Nanobody substitutions against a ferritin-like protein from Puniceicoccales

A tryptophan, the only one in the target, sat on a helix within the mostly helical site addressed by this nanobody. The target was a ferritin-like domain-containing protein from Puniceicoccales. The structures and binding effects described here, however reasonable they look, were computed and not measured.

Target sequence: MKHTFKELYLAQLQDLYSAETQLIDALPKLAWRARDEDLKKSFGEHLEETKEHVARLEKIFEGHSGAKPGGHDCEAMKGLLREGEEALQEEGKDVDGKSGIMDAHLIASAYRVEHYEIAAYKIAISMARALDEKADANLLSDTLKDEKEAANLLEKMVDGTVFTSGLHEEIANG

Starting nanobody: DVQLQASGGGSVQAGGSLRLSCVASQNIFSELAAGWYRQVPGSQRERVALIFEDIIVYAGSVEGRFTISRDNAKNSIYLQMNNLKPEDSAVYYCRAFLEDDYWGQGTQVTVSS

Folding the sequences together gives this model.
Amino acid sequence: MKHTFKELYLAQLQDLYSAETQLIDALPKLAWRARDEDLKKSFGEHLEETKEHVARLEKIFEGHSGAKPGGHDCEAMKGLLREGEEALQEEGKDVDGKSGIMDAHLIASAYRVEHYEIAAYKIAISMARALDEKADANLLSDTLKDEKEAANLLEKMVDGTVFTSGLHEEIANG
Amino acid sequence: DVQLQASGGGSVQAGGSLRLSCVASQNIFSELAAGWYRQVPGSQRERVALIFEDIIVYAGSVEGRFTISRDNAKNSIYLQMNNLKPEDSAVYYCRAFLEDDYWGQGTQVTVSS
């Protein structure tokens, strides 16, 4: 089947819609398992942001007759979430979550998720601009900003700031 | 062994209202994520509403019309469905999840024009 550039663009958005809707079900699990209070809070706050990301995608599809946001499973997000869940189940069995190792796994999984989304949204924005879909590009850019901020927050937690030690240093030295 | 029991489905004309209930055999809704999902034959289940702590998420198609709520004293969650449309017709399933994943048996909602 022959795909136009616009059809490819809309397929990318359908993939992102699936990714974001999968993440909504995953974020409560991440928040529940997190031991560090700031990490736990960040997952809850990102759930609120992800609601808005889904809404922005739905609004974009309202402007494209004959296209719907659903009906597609993002295999990449499914794989990222499954791999993270499998690692957490193994650690929970052996460690019982009493050390910071659980939080290290959660951060590694979440950080990969954020960067998958950053990469996907950057490309989607480039496509929207090439198609002269300025309203779409603006909505997608708002989401990209949220994803970059989420990734940066995880980095600050892991590596620390000028005034605080990071979680990786604390876990390695515990 | 936690069991979820969904009820409150039925037939209603477009514009009407229904209230779905889901009762858990143990007190789980205070600590788990909980929600309502729906499925039309031949389609995947889709999330309609989710509640986790104080965070509530609705599908865009139902926002402003449906309200999820929780009553921990009764081990229950509810879905108030107002201004129902024919496209809301589906089997509705309640779910509670985090460590484990519990599903109710489903309750049919049919909205006629």
């Amino acid at each position: 089947m022959k795909h136009t550039f616009k059809e490819l663009y809309l397929a990318q958005l359908q993939d992102l819609y699936s990714a974001e809707t999968q993440l909504i079900d995953a974020l409560p699990k991440l928040a529940w398992r997190a031991r560090d209070e700031d990490l736990k809070k960040s997952f809850g706050e990102h759930l609120e942001e992800t609601k808005e990301h889904v809404a922005r995608l739905e609004k974009i599809f309202e402007g494209h007759s004959g296209a719907k946001p659903g009906g597609h499973d993002c295999e990449a997000m499914k794989g990222l979430l499954r791999e993270g869940e499998e690692a957490l189940q193994e650690e929970g069995k052996d460690v019982d979550g009493k050390s910071g190792i659980m939080d290290a796994h959660l951060i590694a999984s979440a950080y990969r998720v954020e960067h998958y989304e950053i990469a996907a949204y950057k490309i989607a924005i480039s496509m929207a601009r090439a198609l002269d879909e300025k309203a779409d590009a603006n909505l997608l850019s708002d989401t990209l900003k949220d994803e970059k901020e989420a990734a940066n927050l995880l980095e600050k937690m892991v590596d620390g700031t000028v005034f605080t030690s990071g979680l990786h240093e604390e876990i390695a030295n515990g | 062994d936690v069991q979820l029991q969904a009820s409150g489905g039925g037939s209603v004309q477009a514009g009407g209202s229904l209230r779905l209930s889901c009762v858990a055999s143990q007190n789980i809704f205070s600590e788990l994520a909980a929600g309502w999902y729906r499925q039309v034959p031949g389609s995947q289940r889709e999330r309609v509403a989710l509640i986790f702590e104080d965070i509530i998420v609705y599908a865009g198609s139902v926002e402003g019309r449906f309200t999820i709520s929780r009553d921990n004293a009764k081990n229950s969650i509810y879905l108030q469905m107002n201004n129902l449309k024919p496209e809301d017709s589906a089997v509705y399933y309640c779910r509670a999840f985090l460590e484990d994943d519990y599903w109710g048996q489903g309750t049919q909602v049919t909205v006629s024009s």

Residues are numbered sequentially along each chain, not by an antibody scheme, and every substitution was in the binder. At the start, binder framework residues Y37 and R47 met target D25 through a hydrogen bond and a salt bridge, respectively. R47 also contacted target T21 and I24, and binder Q44 hydrogen-bonded to target D73. Among the binding loops, CDR2 reached from target P28 to the stretch between G44 and K51, while CDR3 covered target K29 and W32. Each variant was built on, and compared with, the best design so far, called the working design.

1. The first variant combined I56->W in CDR2 with R95->N in CDR3. Binder I56 had made a backbone hydrogen bond to target K51, while R95 had formed a salt bridge with target D25, close to the like-charged K29. The pair was predicted to weaken binding and was dropped. W56 kept the backbone bond, but N95 had no steady contact. Losing the arginine probably outweighed a new salt bridge between binder D101 and target K29.

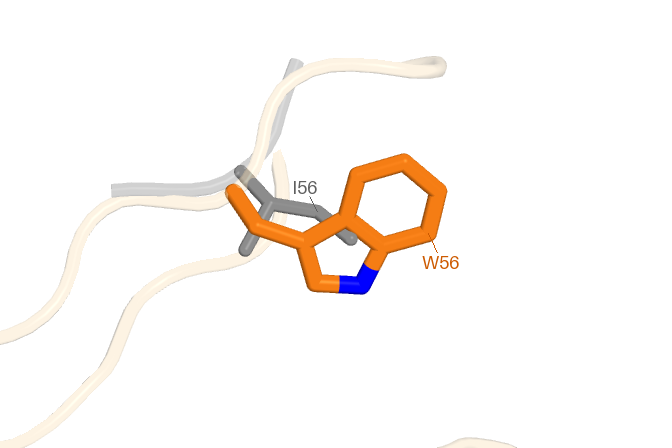
I56->W is shown with the old side chain gray and the new one orange; target residues, blue in the close-ups, were too distant to draw here. Throughout, dashed lines are the polar contacts of just the one model drawn; the discussion ignores those that don't recur across predictions.

2. E31->K changed a CDR1 residue that had grazed target W32, and I55->F changed a CDR2 residue resting against target G44, L47 and E48. This variant scored below the working design. K31 found no lasting partner, and F55 kept the same neighbours, but binder I56 lost its backbone bond to target K51, suggesting that the loop had shifted.

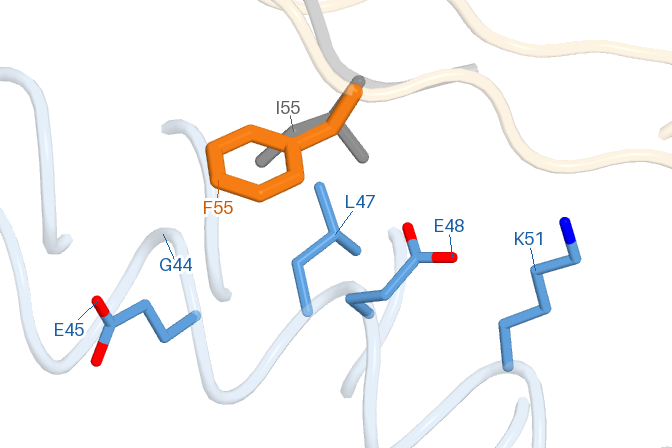
I55->F is shown beside target G44, L47, E48 and K51.

3. F52->Y added a hydroxyl to the CDR2 ring lying on target P28 and A31, while R95->L replaced the arginine paired with target D25. Computed binding went down sharply. The complex could not be modelled with confidence, so neither substitution could be singled out.

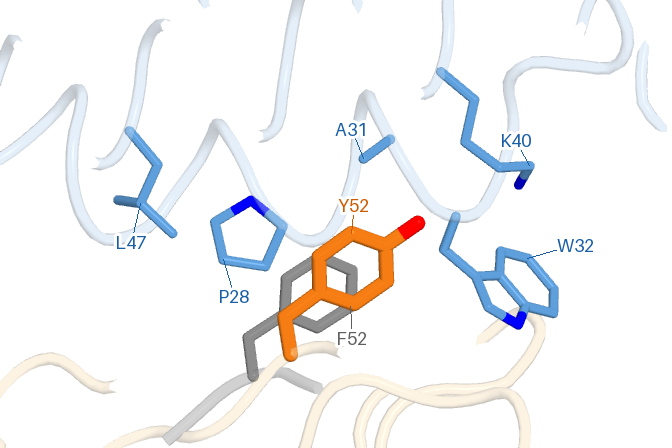
F52->Y appears with target P28, A31, W32 and L47.

4. I55->D put an acid where isoleucine had touched target G44, L47 and E48. It was predicted to impair binding severely. No reliable arrangement emerged, but a carboxylate would plausibly be repelled by target E48 and poorly suited to the nonpolar L47.

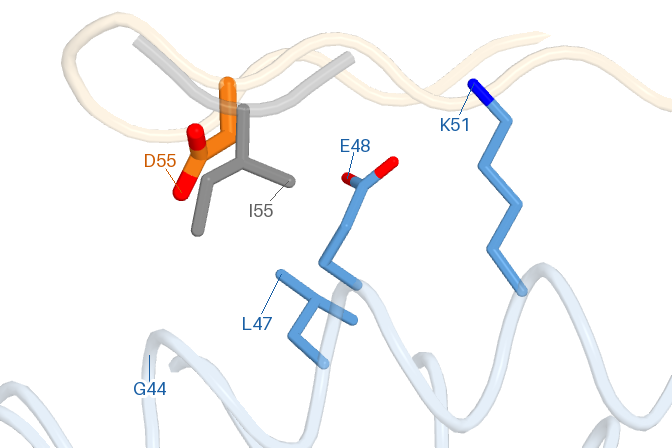
Target G44, L47, E48 and K51 are drawn around I55->D.

5. V57->I lengthened a CDR2 side chain touching target I24 and K51, and L98->P replaced a CDR3 leucine spanning target P28, K29 and W32. Computed binding stayed about level, and neither substitution was kept. I57 additionally reached target L47, while P98 gave up target P28, which binder F97 picked up. The gains and losses may have cancelled.

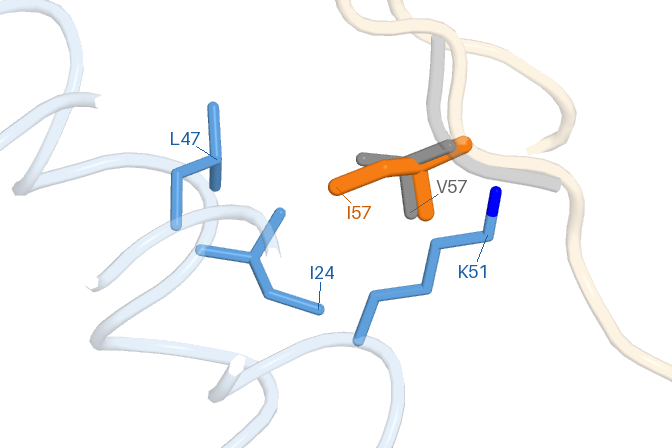
V57->I is shown with target I24, L47 and K51.

6. F52->W enlarged the ring that had rested on target P28 and A31. The substitution was predicted to improve binding, and W52 entered the working design. The indole kept both contacts and extended to target G44 and L47, so it probably filled the space between these helical stretches more completely.

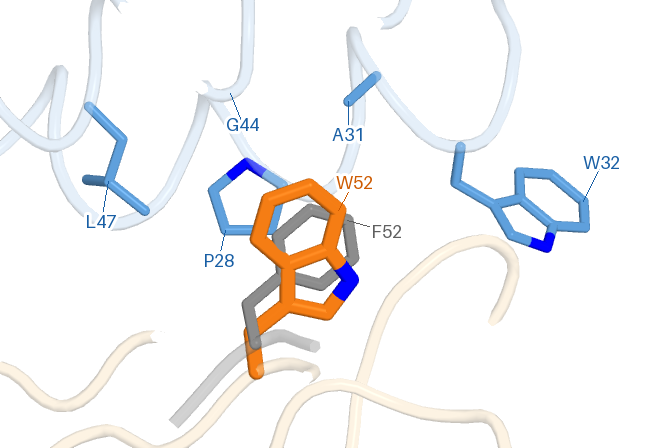
F52->W appears among target P28, A31, W32, G44 and L47.

7. I55->L and L98->I exchanged two side chains for their isomers. With W52 present, binder I55 had touched target L47 and E48, and L98 had still covered target P28, K29 and W32. The variant scored far below the working design. L55 added target G44 and I98 lost target K29, modest changes that did not readily explain so large a drop.

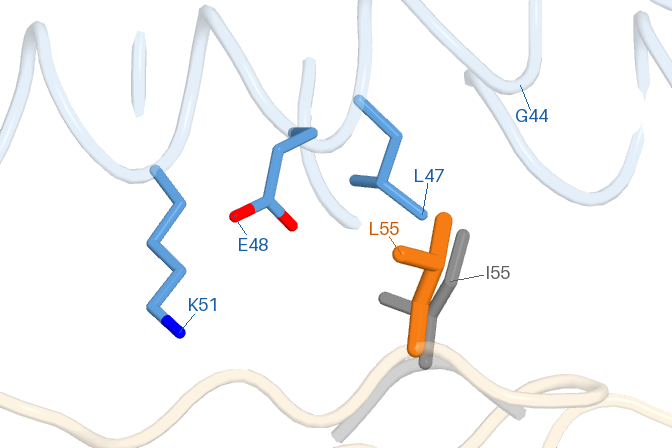
I55->L is drawn beside target G44, L47, E48 and K51.

8. I55->F was tried alone, replacing the isoleucine against target L47 and E48. It was predicted to weaken binding greatly. The ring kept those neighbours and added target G44, which binder W52 had also reached. In these surroundings, the larger side chain may have been crowded.

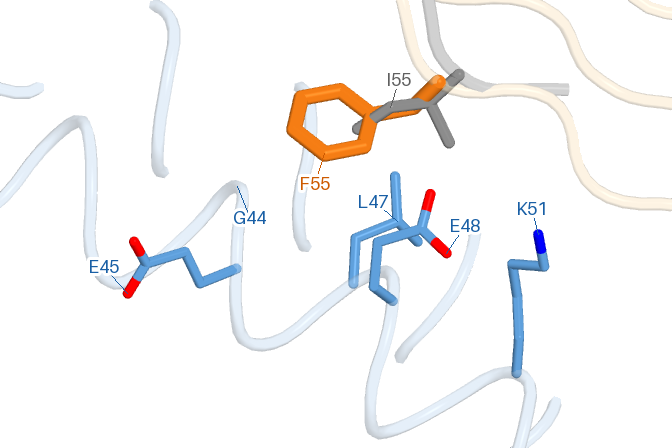
I55->F appears with target G44, E45, L47, E48 and K51.

9. In CDR3, F97->Y altered a ring lying against target D25 and K29, and L98->G removed the side chain over target P28, K29 and W32. Predicted binding was essentially unchanged, so the working design stood. Y97 hydrogen-bonded to the backbone of target D25, G98 only brushed target K29 and W32, and binder R95 lost its salt bridge. The new bond may have offset those losses.

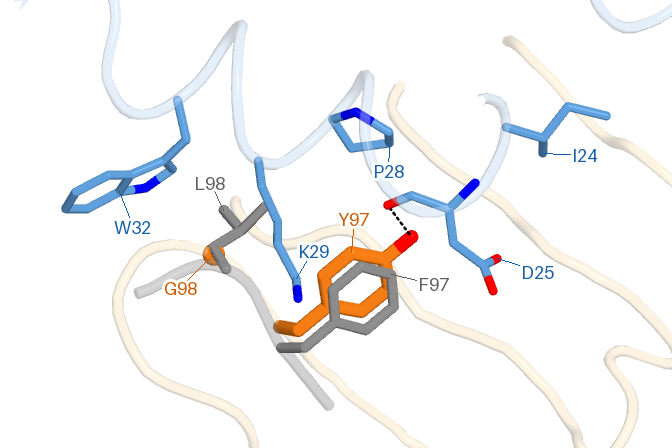
F97->Y and L98->G are shown with target D25, P28, K29 and W32.

10. V57->T exchanged a methyl group for a hydroxyl where valine had contacted target I24 and K51. Computed binding went down. T57 retained only target K51, suggesting that the nonpolar contact with I24 had been useful in this design.

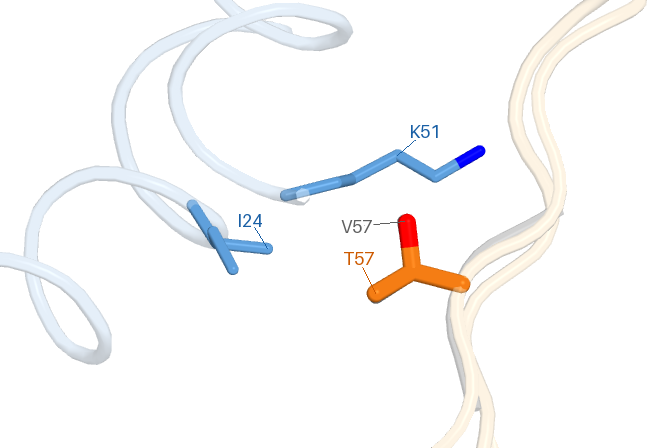
V57->T is drawn next to target I24 and K51.

11. R95->S put a short, neutral residue in place of the arginine bridging to target D25 near K29. This single substitution was predicted to impair binding heavily. S95 made no stable contact, although binder E99 gained a backbone hydrogen bond to target R33 and binder D101 paired with target K29. The arginine's attraction to D25 apparently mattered more than any repulsion from K29.

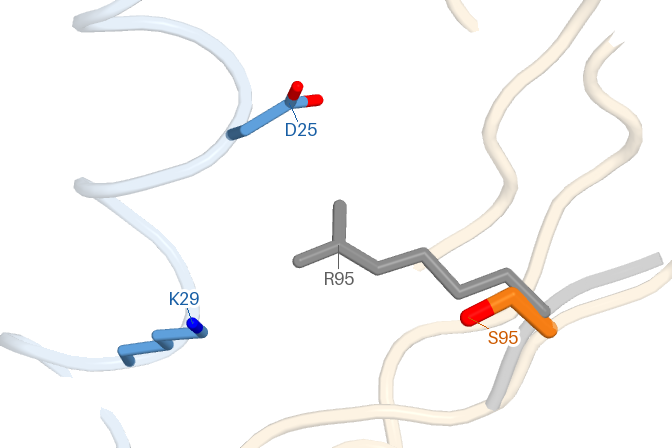
R95->S is shown with target D25 and K29.

12. A33->Y enlarged a CDR1 residue that now only skimmed target P28, and F97->D replaced the ring against target D25 and K29. The result scored far below the working design, with no trustworthy model of the complex. Tyrosine may have been too bulky, or aspartate may have been repelled by target D25.

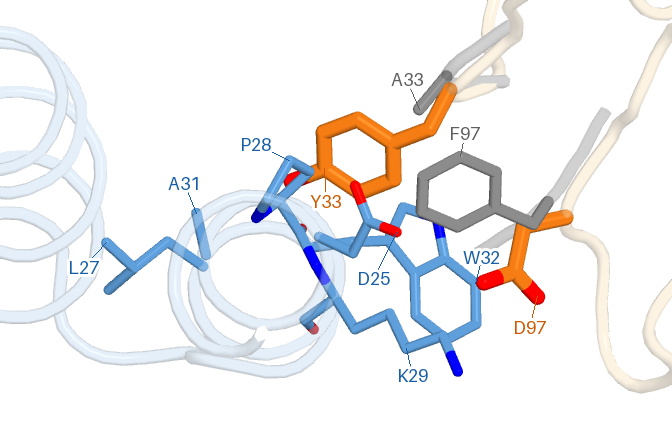
A33->Y and F97->D are laid onto the earlier design's pose, near target D25, P28, K29 and W32.

13. W52->F restored the smaller ring where tryptophan had touched target P28, A31, G44 and L47, while L98->V shortened the side chain over target P28, K29 and W32. Together they were predicted to weaken binding. F52 lost target G44, and V98 kept only target W32. Thinner packing at either position could have been responsible.

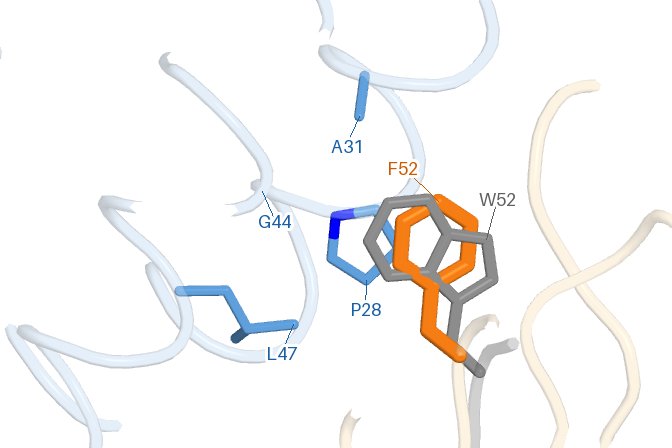
W52->F appears with target P28, A31, G44 and L47.

14. I55->F and V57->T were combined, replacing the isoleucine on target L47 and E48 and the valine on target I24 and K51. The pair was predicted to strengthen binding, and both joined W52 in the working design. F55 lay against target L47, E48 and K51, T57 touched K51, and binder G60 gained a backbone hydrogen bond to target E58, while W52 left target G44. Each substitution alone had lowered computed binding, so the benefit belonged to the combination. Threonine perhaps allowed the loop to settle with the ring nearer target K51.

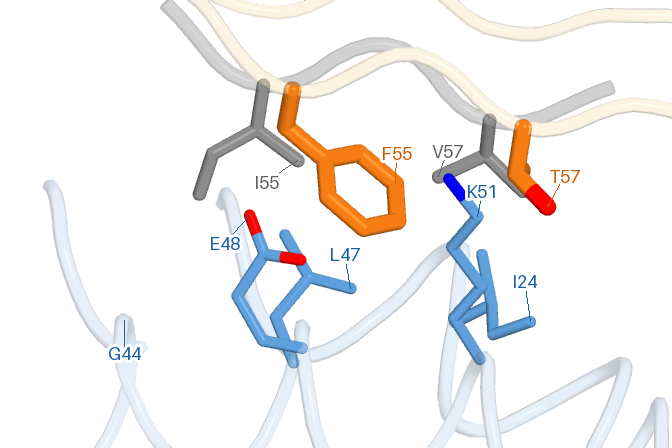
I55->F and V57->T are shown with target I24, G44, L47, E48 and K51.

15. F55->V put a small branched side chain where the ring had covered target L47, E48 and K51. Computed binding went down steeply. V55 no longer reached target K51, and new packing by binder Y37, W52 and T57 did not compensate. With T57 present, the ring's reach seemed important.

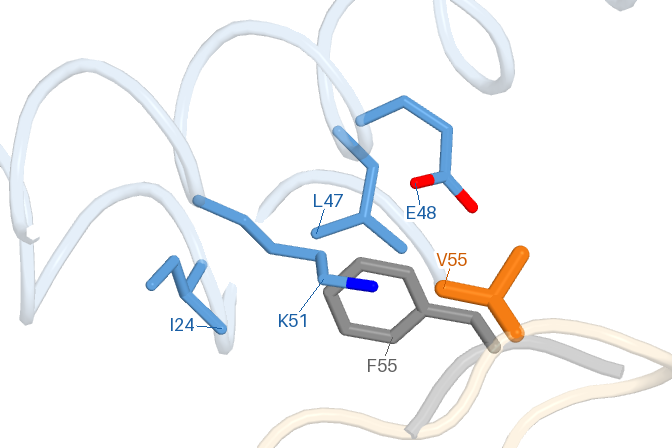
F55->V is drawn with target I24, L47, E48 and K51.

16. L50->Y and I56->R both altered CDR2, where L50 had lightly touched target I24 and D25 and I56 had made its backbone bond to target K51. The variant was predicted to impair binding substantially. Its placement on the target was too uncertain for contacts to explain why.

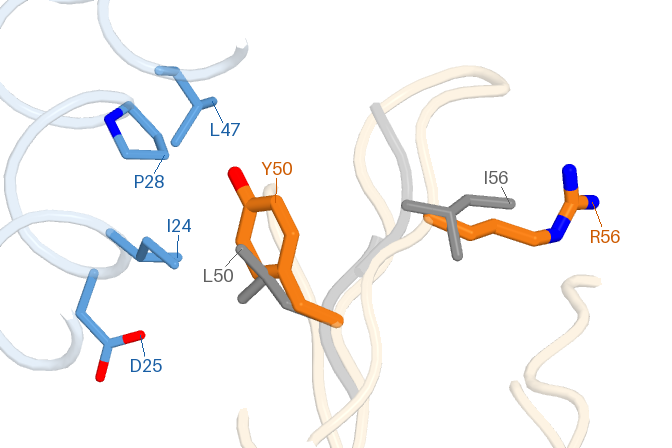
L50->Y and I56->R are overlaid on the earlier design's pose, with target I24, D25, P28 and L47.

17. F55->Y added a hydroxyl to the ring on target L47, E48 and K51, and F97->G removed the ring on target D25 and K29. This combination scored far below the working design and gave no dependable structure. Lost CDR3 packing was a plausible cause, but the tyrosine's effect could not be separated from it.

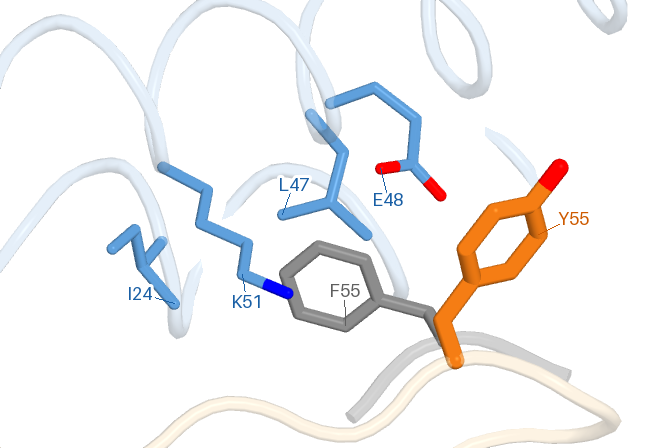
F55->Y is placed on the earlier design's pose, beside target I24, L47, E48 and K51.

18. F55->E introduced an acid in place of the ring against target L47, E48 and K51. It was predicted to weaken binding markedly. E55 sat near the similarly charged target E48, and binder I56 lost its backbone bond to target K51, although T57 gained a hydrogen bond to that lysine. As with aspartate, repulsion and lost packing were the likely costs.

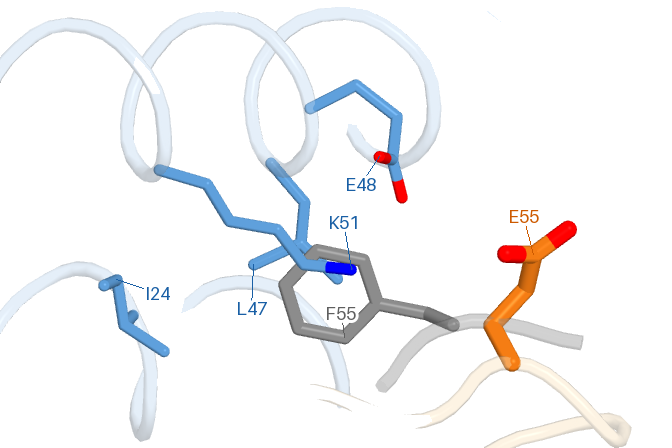
F55->E is shown with target I24, L47, E48 and K51.

The best design overall was variant 14, carrying F52->W, I55->F and V57->T. Its predicted binding was far better than that of the starting nanobody, and its interface was modelled with confidence.

Final nanobody: DVQLQASGGGSVQAGGSLRLSCVASQNIFSELAAGWYRQVPGSQRERVALIWEDFITYAGSVEGRFTISRDNAKNSIYLQMNNLKPEDSAVYYCRAFLEDDYWGQGTQVTVSS

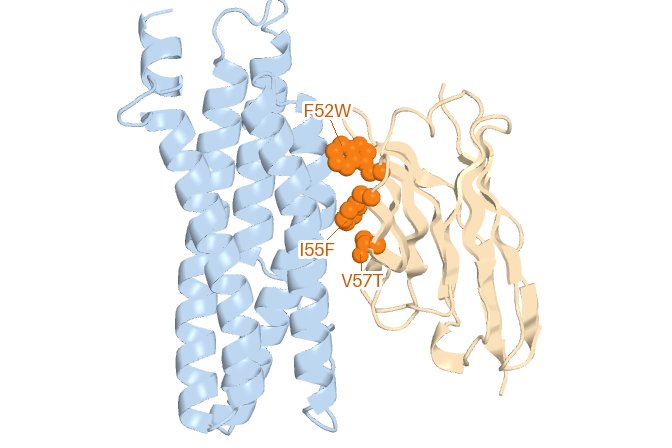
The whole final complex is shown with the target pale blue, the binder pale orange and the side chains that differ from the start as orange spheres.

Around target D25, the predictions favored polar and positive partners: binder Y37, R47 and R95. The framework pair was never varied, but every variant replacing R95 scored lower. In CDR3, they favored an aromatic residue at binder position 97. L98 covered target P28, K29 and W32, though proline and glycine were tolerated there alongside other substitutions.

In CDR2, the predictions favored tryptophan at binder position 52, spanning target P28, A31 and L47, and phenylalanine at 55, lying across target L47, E48 and K51, provided threonine occupied 57. They argued against introducing F55 or T57 alone, shrinking F55 to valine once the pair was present, or placing an acid at 55 beside target E48. Tyrosine at binder position 33 or 50 and loss of the ring at 97 also looked unfavorable, although each was tested only together with another substitution.